# Antibody Fv edits against an Enterobacterales DUF4754 domain-containing protein

Target sequence: MSTLFIEAFNALLQRYHFAVSGGFTREEQARFTLQKGLESAVVVAYSCEDTDSAVELQKHVKELIDGNAIPQPI

Starting Fv: VH: QVQLVESGGGVVRPGRSLRLSCAASGFTLSNYAMNWVRQAPGKGLEWVAYIQYFEGKKYYRDSVKGRFTISRDDSKNTLYLQMNSLRTEDTAVYYCARLQPSSSSSSSSYYYSAVWGLGTTVTVSS VL: DIVMTQSPLSLSVTPGEPASISCRSSQSLFYIYPFYDLDWYLQKPGHSPQLLIYLASVRASGVPDRFSGSGSGTEYTLKISRVEAEDVGVYYCMQDLKRPYTFGQGTKLEIK

The two are predicted to dock like this:
Amino acid sequence: MSTLFIEAFNALLQRYHFAVSGGFTREEQARFTLQKGLESAVVVAYSCEDTDSAVELQKHVKELIDGNAIPQPI
Amino acid sequence: QVQLVESGGGVVRPGRSLRLSCAASGFTLSNYAMNWVRQAPGKGLEWVAYIQYFEGKKYYRDSVKGRFTISRDDSKNTLYLQMNSLRTEDTAVYYCARLQPSSSSSSSSYYYSAVWGLGTTVTVSS
Amino acid sequence: DIVMTQSPLSLSVTPGEPASISCRSSQSLFYIYPFYDLDWYLQKPGHSPQLLIYLASVRASGVPDRFSGSGSGTEYTLKISRVEAEDVGVYYCMQDLKRPYTFGQGTKLEIK
């Protein structure tokens, strides 16, 4: 991923962990919000012609849909 | 490296039970959705079941629902398939699999691929 | 259930020549443009399946660039630009859009 999308990815993960560890939302809802944030990042990356970043972000979206563990920040 | 090894297959009569095991190494099995996929002799691949990391949710193809139970033991890093009321149609090689490539690693390219076990053979014959 | 239909079911190819395998789904595999939830697997004789292509067009790590995937909606194609002896086996498409996940019937590739 390019630096811009690495930063976006890590920011979305930070928001996820803040929401869950702070008790502000249930983990199921926090996972769904993270998924939707990553989906938006896919569209933006593709619109920027950054196809490699769009592919990597979409892989993370699929992992969330499949119920995988939350990825680690880069 | 990353590996899945199935065991517990055998020859049984219809109506009997078997429990398949799938030992994972090189990754934490419980962090991923884990699948069972089967292949009848001379036939194609057929998805059977999976279990998710999140809340341990389980999903089955209709033909095995109510007869098969997928589970895992996180302390043993092992996936299971409990197969009850076996039918001749269940005769197949059974694979455990992590079907989605990992997206989060700087590791070698082989760790990014889907991971399949070697398979274990189940024969149900009268 | 999403039905996956492959053609041809068998293919005989002279080494060095191209090969093409089609996969049709009973409904669109679209999730987020431009990506489609269609994977291609190769099962070599006596081996477990191995992933070749995911998201319809993305090569898995370590897969030679002579393999390519394309397609959208309900129609997808796997192409091998120059078939090699090591490419022998059965090719499967799989959808992972909706449970239950489903495979095509398989296409057996042989060397003439």

The site on the DUF4754 protein spanned a helical face and the loop at G67, N68 and A69. The starting light chain lay across the helices, meeting both hydrophobic residues (V42, Y46, V55) and charged ones (E39, K59, K62). The heavy chain gathered around target D66 and the adjoining loop.

All structures and outcomes here were computed rather than measured, with binding predicted from a model's interface score. Numbering is sequential along each chain, and "the parent" means the best design at the time.

## 1. Heavy-chain Y50N + light-chain Y31G

This mutant was inferior by the score to the starting parent. Light-chain Y31, in CDR-L1, had hydrogen-bonded to target Q35 and E39 and rested against I65, while heavy-chain Y50 had only grazed D66. Losing the Y31 side chain seemed the likelier cost, but the mutant could not be placed reliably on the target.

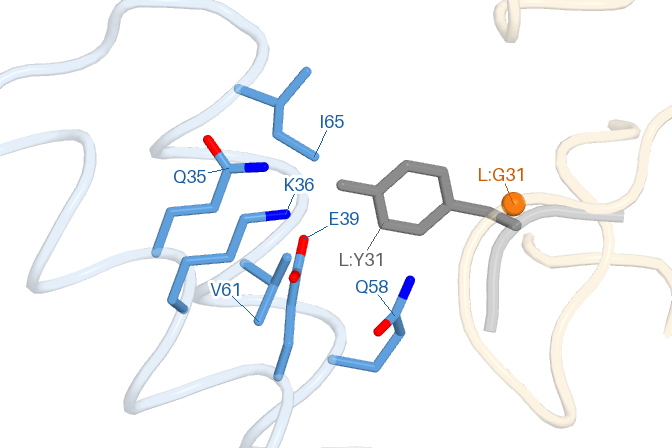
Light-chain Y31G near target Q35, E39 and I65, with the old side chain gray, the new residue orange and target residues blue. These views use one predicted model apiece and draw its polar contacts as dashes; a bond that most other predictions lack is treated as absent in the text.

## 2. Light-chain Y31S + V58L

Predicted affinity decreased. Serine kept a hydroxyl but was probably too short to reach target Q35 and E39. In CDR-L2, V58 had touched target V55, where leucine added bulk. No dependable structure emerged, and the two effects could not be separated.

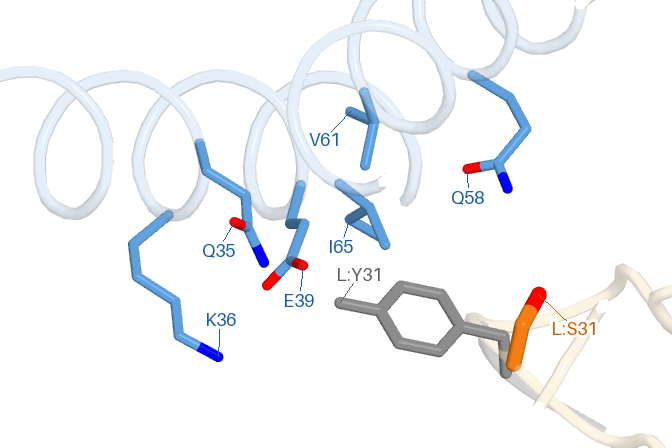
Light-chain Y31S beside target Q35, E39 and I65.

## 3. Heavy-chain Y53F + light-chain D37S

The score put this pair below the parent. Heavy-chain Y53 had leaned on target N68 and A69 and formed a backbone hydrogen bond with G67, all of which phenylalanine could in principle retain. Serine, however, could not reproduce the salt bridge from light-chain D37 to target K62. That loss was a plausible cause, though the mutant's placement was uncertain.

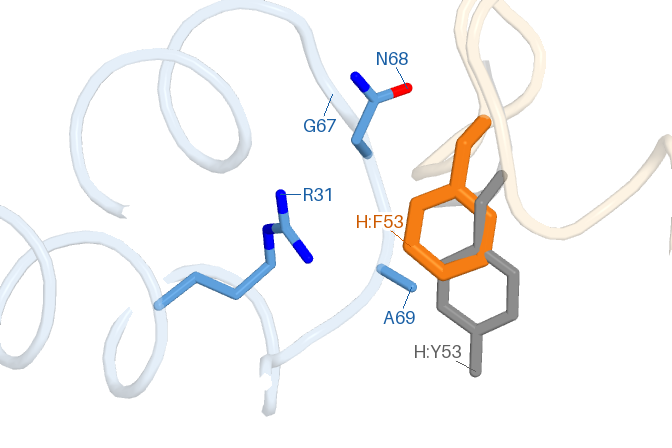
Heavy-chain Y53F with target G67, N68 and A69.

## 4. Light-chain Y31M

This single edit lowered predicted affinity. Methionine offered hydrophobic bulk but lacked the ring and the hydroxyl that had reached target Q35 and E39. Its own contacts were unresolved. Together with the glycine and serine mutants, the result suggested that this position needed both reach and a polar tip.

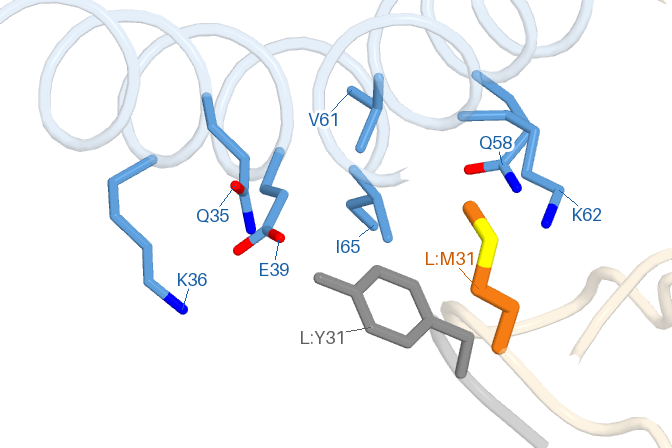
Light-chain Y31M among target Q35, E39, V61 and I65.

## 5. Heavy-chain N31M + F54H

The parent remained superior by the score. N31, in CDR-H1, had bonded backbone to backbone with target A69, and F54, in CDR-H2, had lain against target E27, E28 and R31. A smaller, more polar histidine may have covered those side chains' carbon stems less well, but there was no trustworthy pose to check.

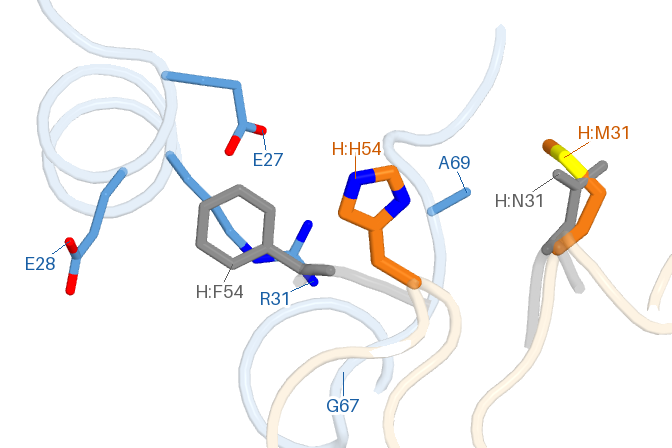
Heavy-chain N31M + F54H with target E27, E28, R31 and A69.

## 6. Heavy-chain N31F + light-chain P34Y

Predicted affinity fell. Heavy-chain N31 had sat against target A69, and light-chain P34 against target Y46. Large rings might have crowded either spot, and removing proline might have loosened CDR-L1. The modelled complex was too uncertain to say.

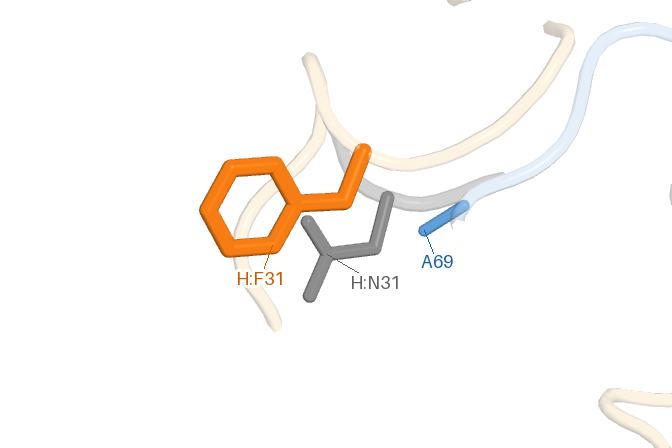
Heavy-chain N31F next to target A69.

## 7. Heavy-chain Q52N + S102Y

By the score, this mutant was inferior. Q52 had hydrogen-bonded to the backbone of target D66, which the shorter asparagine may have missed. S102, in CDR-H3, had only brushed target K59 and E63, and tyrosine demanded much more room. Neither new residue could be positioned with confidence.

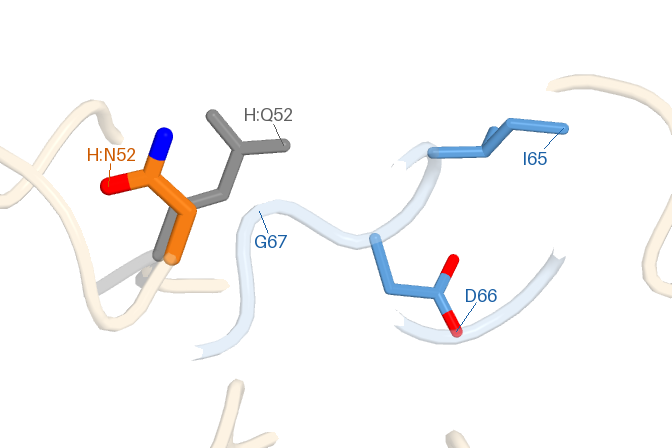
Heavy-chain Q52N, laid onto the parent's pose, near target I65, D66 and G67.

## 8. Heavy-chain Y53N + light-chain F35N

The pair decreased predicted affinity. Light-chain F35 had nestled among target V42, A54, V55 and Q58, a largely hydrophobic patch ill suited to asparagine. Heavy-chain Y53 had covered target N68 and A69. Either missing ring could have mattered, and the new binding mode was unclear.

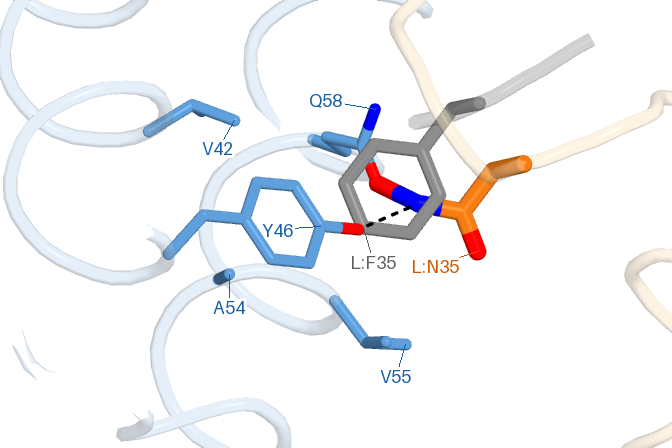
Light-chain F35N facing target V42, A54, V55 and Q58.

## 9. Light-chain F35L

Leucine was inferior by the score, so the starting design remained the parent. Although no reliable pose was obtained, this isolated edit suggested that hydrophobicity alone was insufficient. The patch around target V42 and V55 seemed to prefer phenylalanine's broad, flat ring.

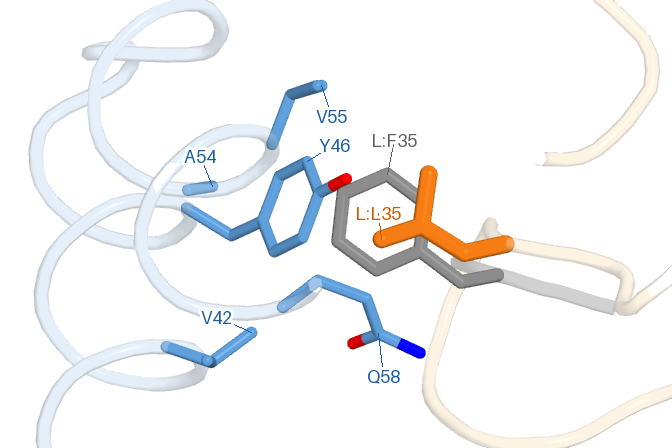
Light-chain F35L with target V42, Y46, A54, V55 and Q58.

## 10. Heavy-chain S102T + S113T

Predicted affinity increased, and both CDR-H3 edits were carried forward. Where S102 had made only glancing contact, T102 formed a backbone hydrogen bond to target K59. Position 113 had no lasting target contact before or after. Elsewhere, light-chain I32 gained contact with target V43, while heavy-chain S103 lost a hydrogen bond to E63. Threonine's branched side chain may have steadied the loop, though neither edit could be credited alone.

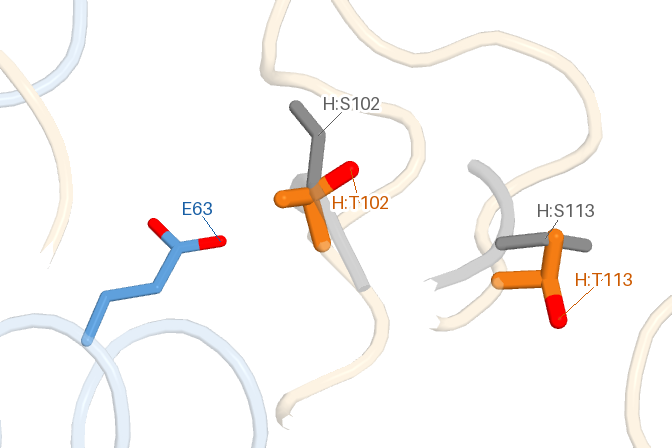
Heavy-chain S102T + S113T, shown with target E63.

## 11. Heavy-chain A33H

This mutant was far inferior by the score and was dropped. A33, in CDR-H1, had fitted against target D66 while its backbone hydrogen-bonded to N68. Histidine yielded no credible pose, perhaps because its ring could not enter a space suited to a methyl group.

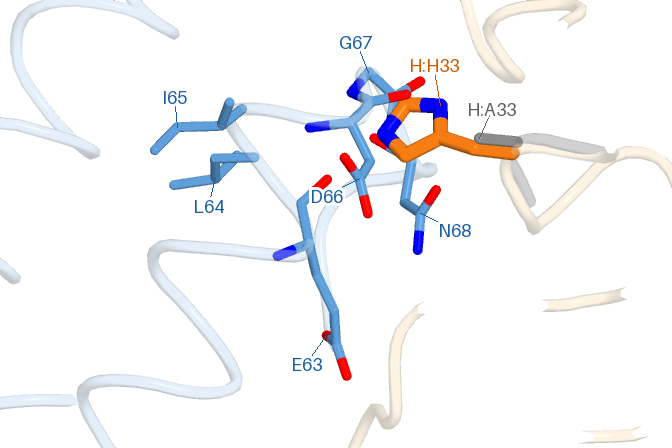
Heavy-chain A33H, overlaid on the parent's pose, by target D66, G67 and N68.

## 12. Heavy-chain Y32S + Y53W

Predicted affinity decreased, leaving the parent in place. W53 kept tyrosine's contacts with target G67, N68 and A69, but S32 scarcely reached N68, against which Y32 had rested. Heavy-chain Y50 and Q52 lost hydrogen bonds to target D66, and S103 lost its backbone bond to E63. A new salt bridge from heavy-chain R98 to target E63 apparently did not compensate.

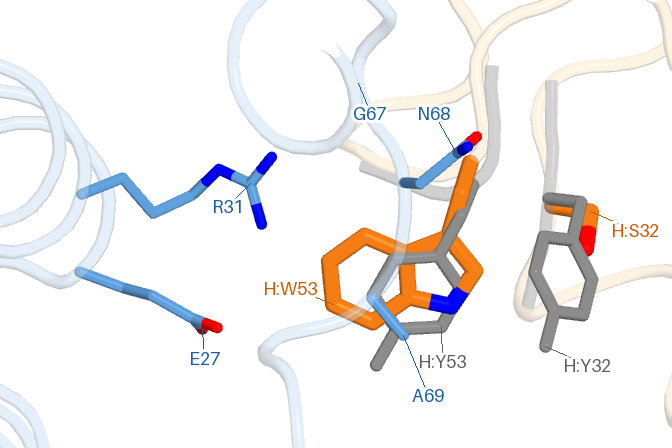
Heavy-chain Y32S + Y53W around target G67, N68 and A69.

## 13. Light-chain D96S

The mutant was superior by the score and became the parent. In CDR-L3, serine preserved the backbone hydrogen bond to target K62 and replaced aspartate's salt bridge with a side-chain hydrogen bond. Since light-chain D37 already paired with K62, another carboxylate there may have cost more to bury than it returned.

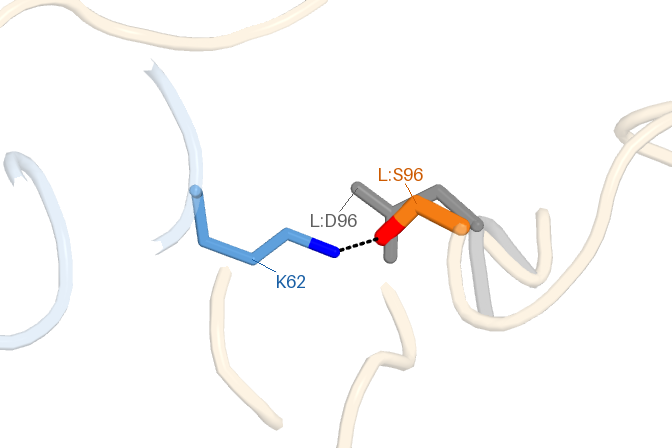
Light-chain D96S beside target K62.

## 14. Heavy-chain Q100S + Y112G

Predicted affinity rose, and both CDR-H3 edits were kept. Q100 had only skimmed target K62 and D66, whereas S100 hydrogen-bonded to D66. G112 lightly touched target K59, where Y112 had made no steady contact.

Hydrogen bonds appeared from heavy-chain S106 to target E63 and from light-chain Y54 to K59, and light-chain Y31 met V61. Meanwhile, heavy-chain Y50 and Q52 and light-chain Y101 lost hydrogen bonds to D66. The smaller residues may have let the loop settle closer, but their separate contributions were unknown.

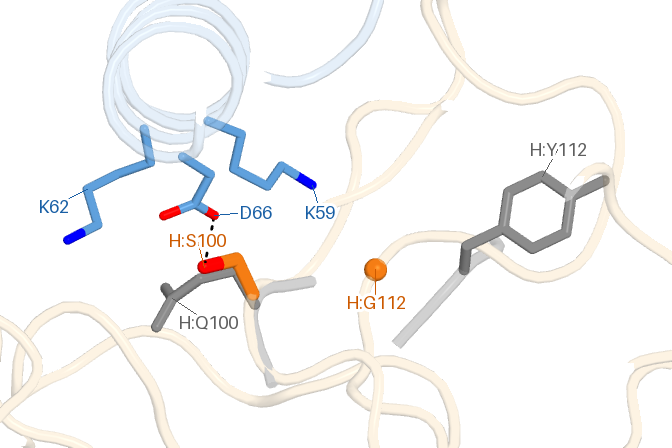
Heavy-chain Q100S + Y112G with target K59, K62 and D66.

## 15. Heavy-chain F54Y + light-chain S96I

Predicted affinity decreased sharply, and neither edit was retained. Heavy-chain Y54 kept phenylalanine's contacts and added a hydrogen bond to the backbone of target E28. Light-chain I96 kept the backbone bond to target K62 and also pressed against that residue. These contacts did not explain the large drop.

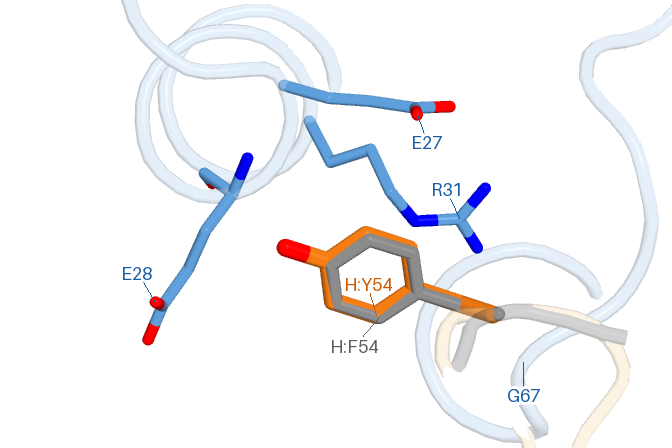
Heavy-chain F54Y alongside target E27, E28, R31 and G67.

## The resulting design

Mutant 14 was the best overall, carrying heavy-chain Q100S + S102T + Y112G + S113T and light-chain D96S. It was far superior to the start by the score, and its interface was predicted with moderate confidence.

Final Fv: VH: QVQLVESGGGVVRPGRSLRLSCAASGFTLSNYAMNWVRQAPGKGLEWVAYIQYFEGKKYYRDSVKGRFTISRDDSKNTLYLQMNSLRTEDTAVYYCARLSPTSSSSSSSYYGTAVWGLGTTVTVSS VL: DIVMTQSPLSLSVTPGEPASISCRSSQSLFYIYPFYDLDWYLQKPGHSPQLLIYLASVRASGVPDRFSGSGSGTEYTLKISRVEAEDVGVYYCMQSLKRPYTFGQGTKLEIK

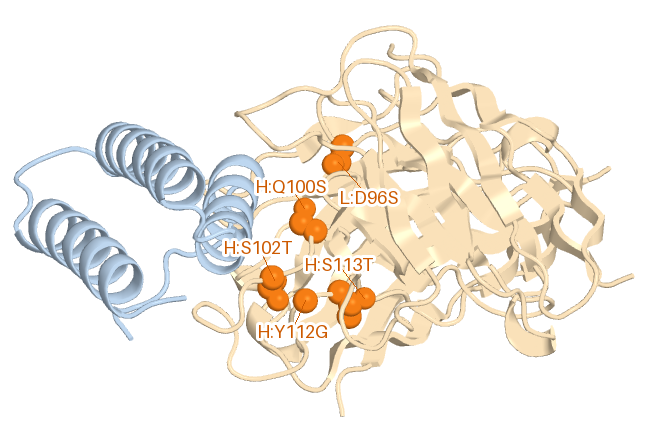
The whole final complex, with the target pale blue, the binder pale orange and side chains that differ from the start as orange spheres.

## What this target wants from a binder

On the light chain, the predictions favored aromatic residues against the helices: Y31 with its hydroxyl toward target Q35 and E39, and F35 on the patch around V42 and V55. At target K62, they favored keeping acidic D37 alongside a small, neutral S96.

On the heavy chain, N31, A33, Y53 and F54 held the target's G67 to A69 loop through backbone hydrogen bonds, and position 33 appeared to need a small side chain. The preferred CDR-H3 had small polar residues, S100 and T102, near target D66 and E63, each tested only with its partner, G112 or T113 respectively.

The predictions argued against bulk at heavy-chain 33, removing the rings at light-chain 31 or 35, and combining heavy-chain F54Y with light-chain S96I. They favored preserving the CDR-L1, CDR-H1 and CDR-H2 side chains while adjusting the CDR3 loops with compact residues.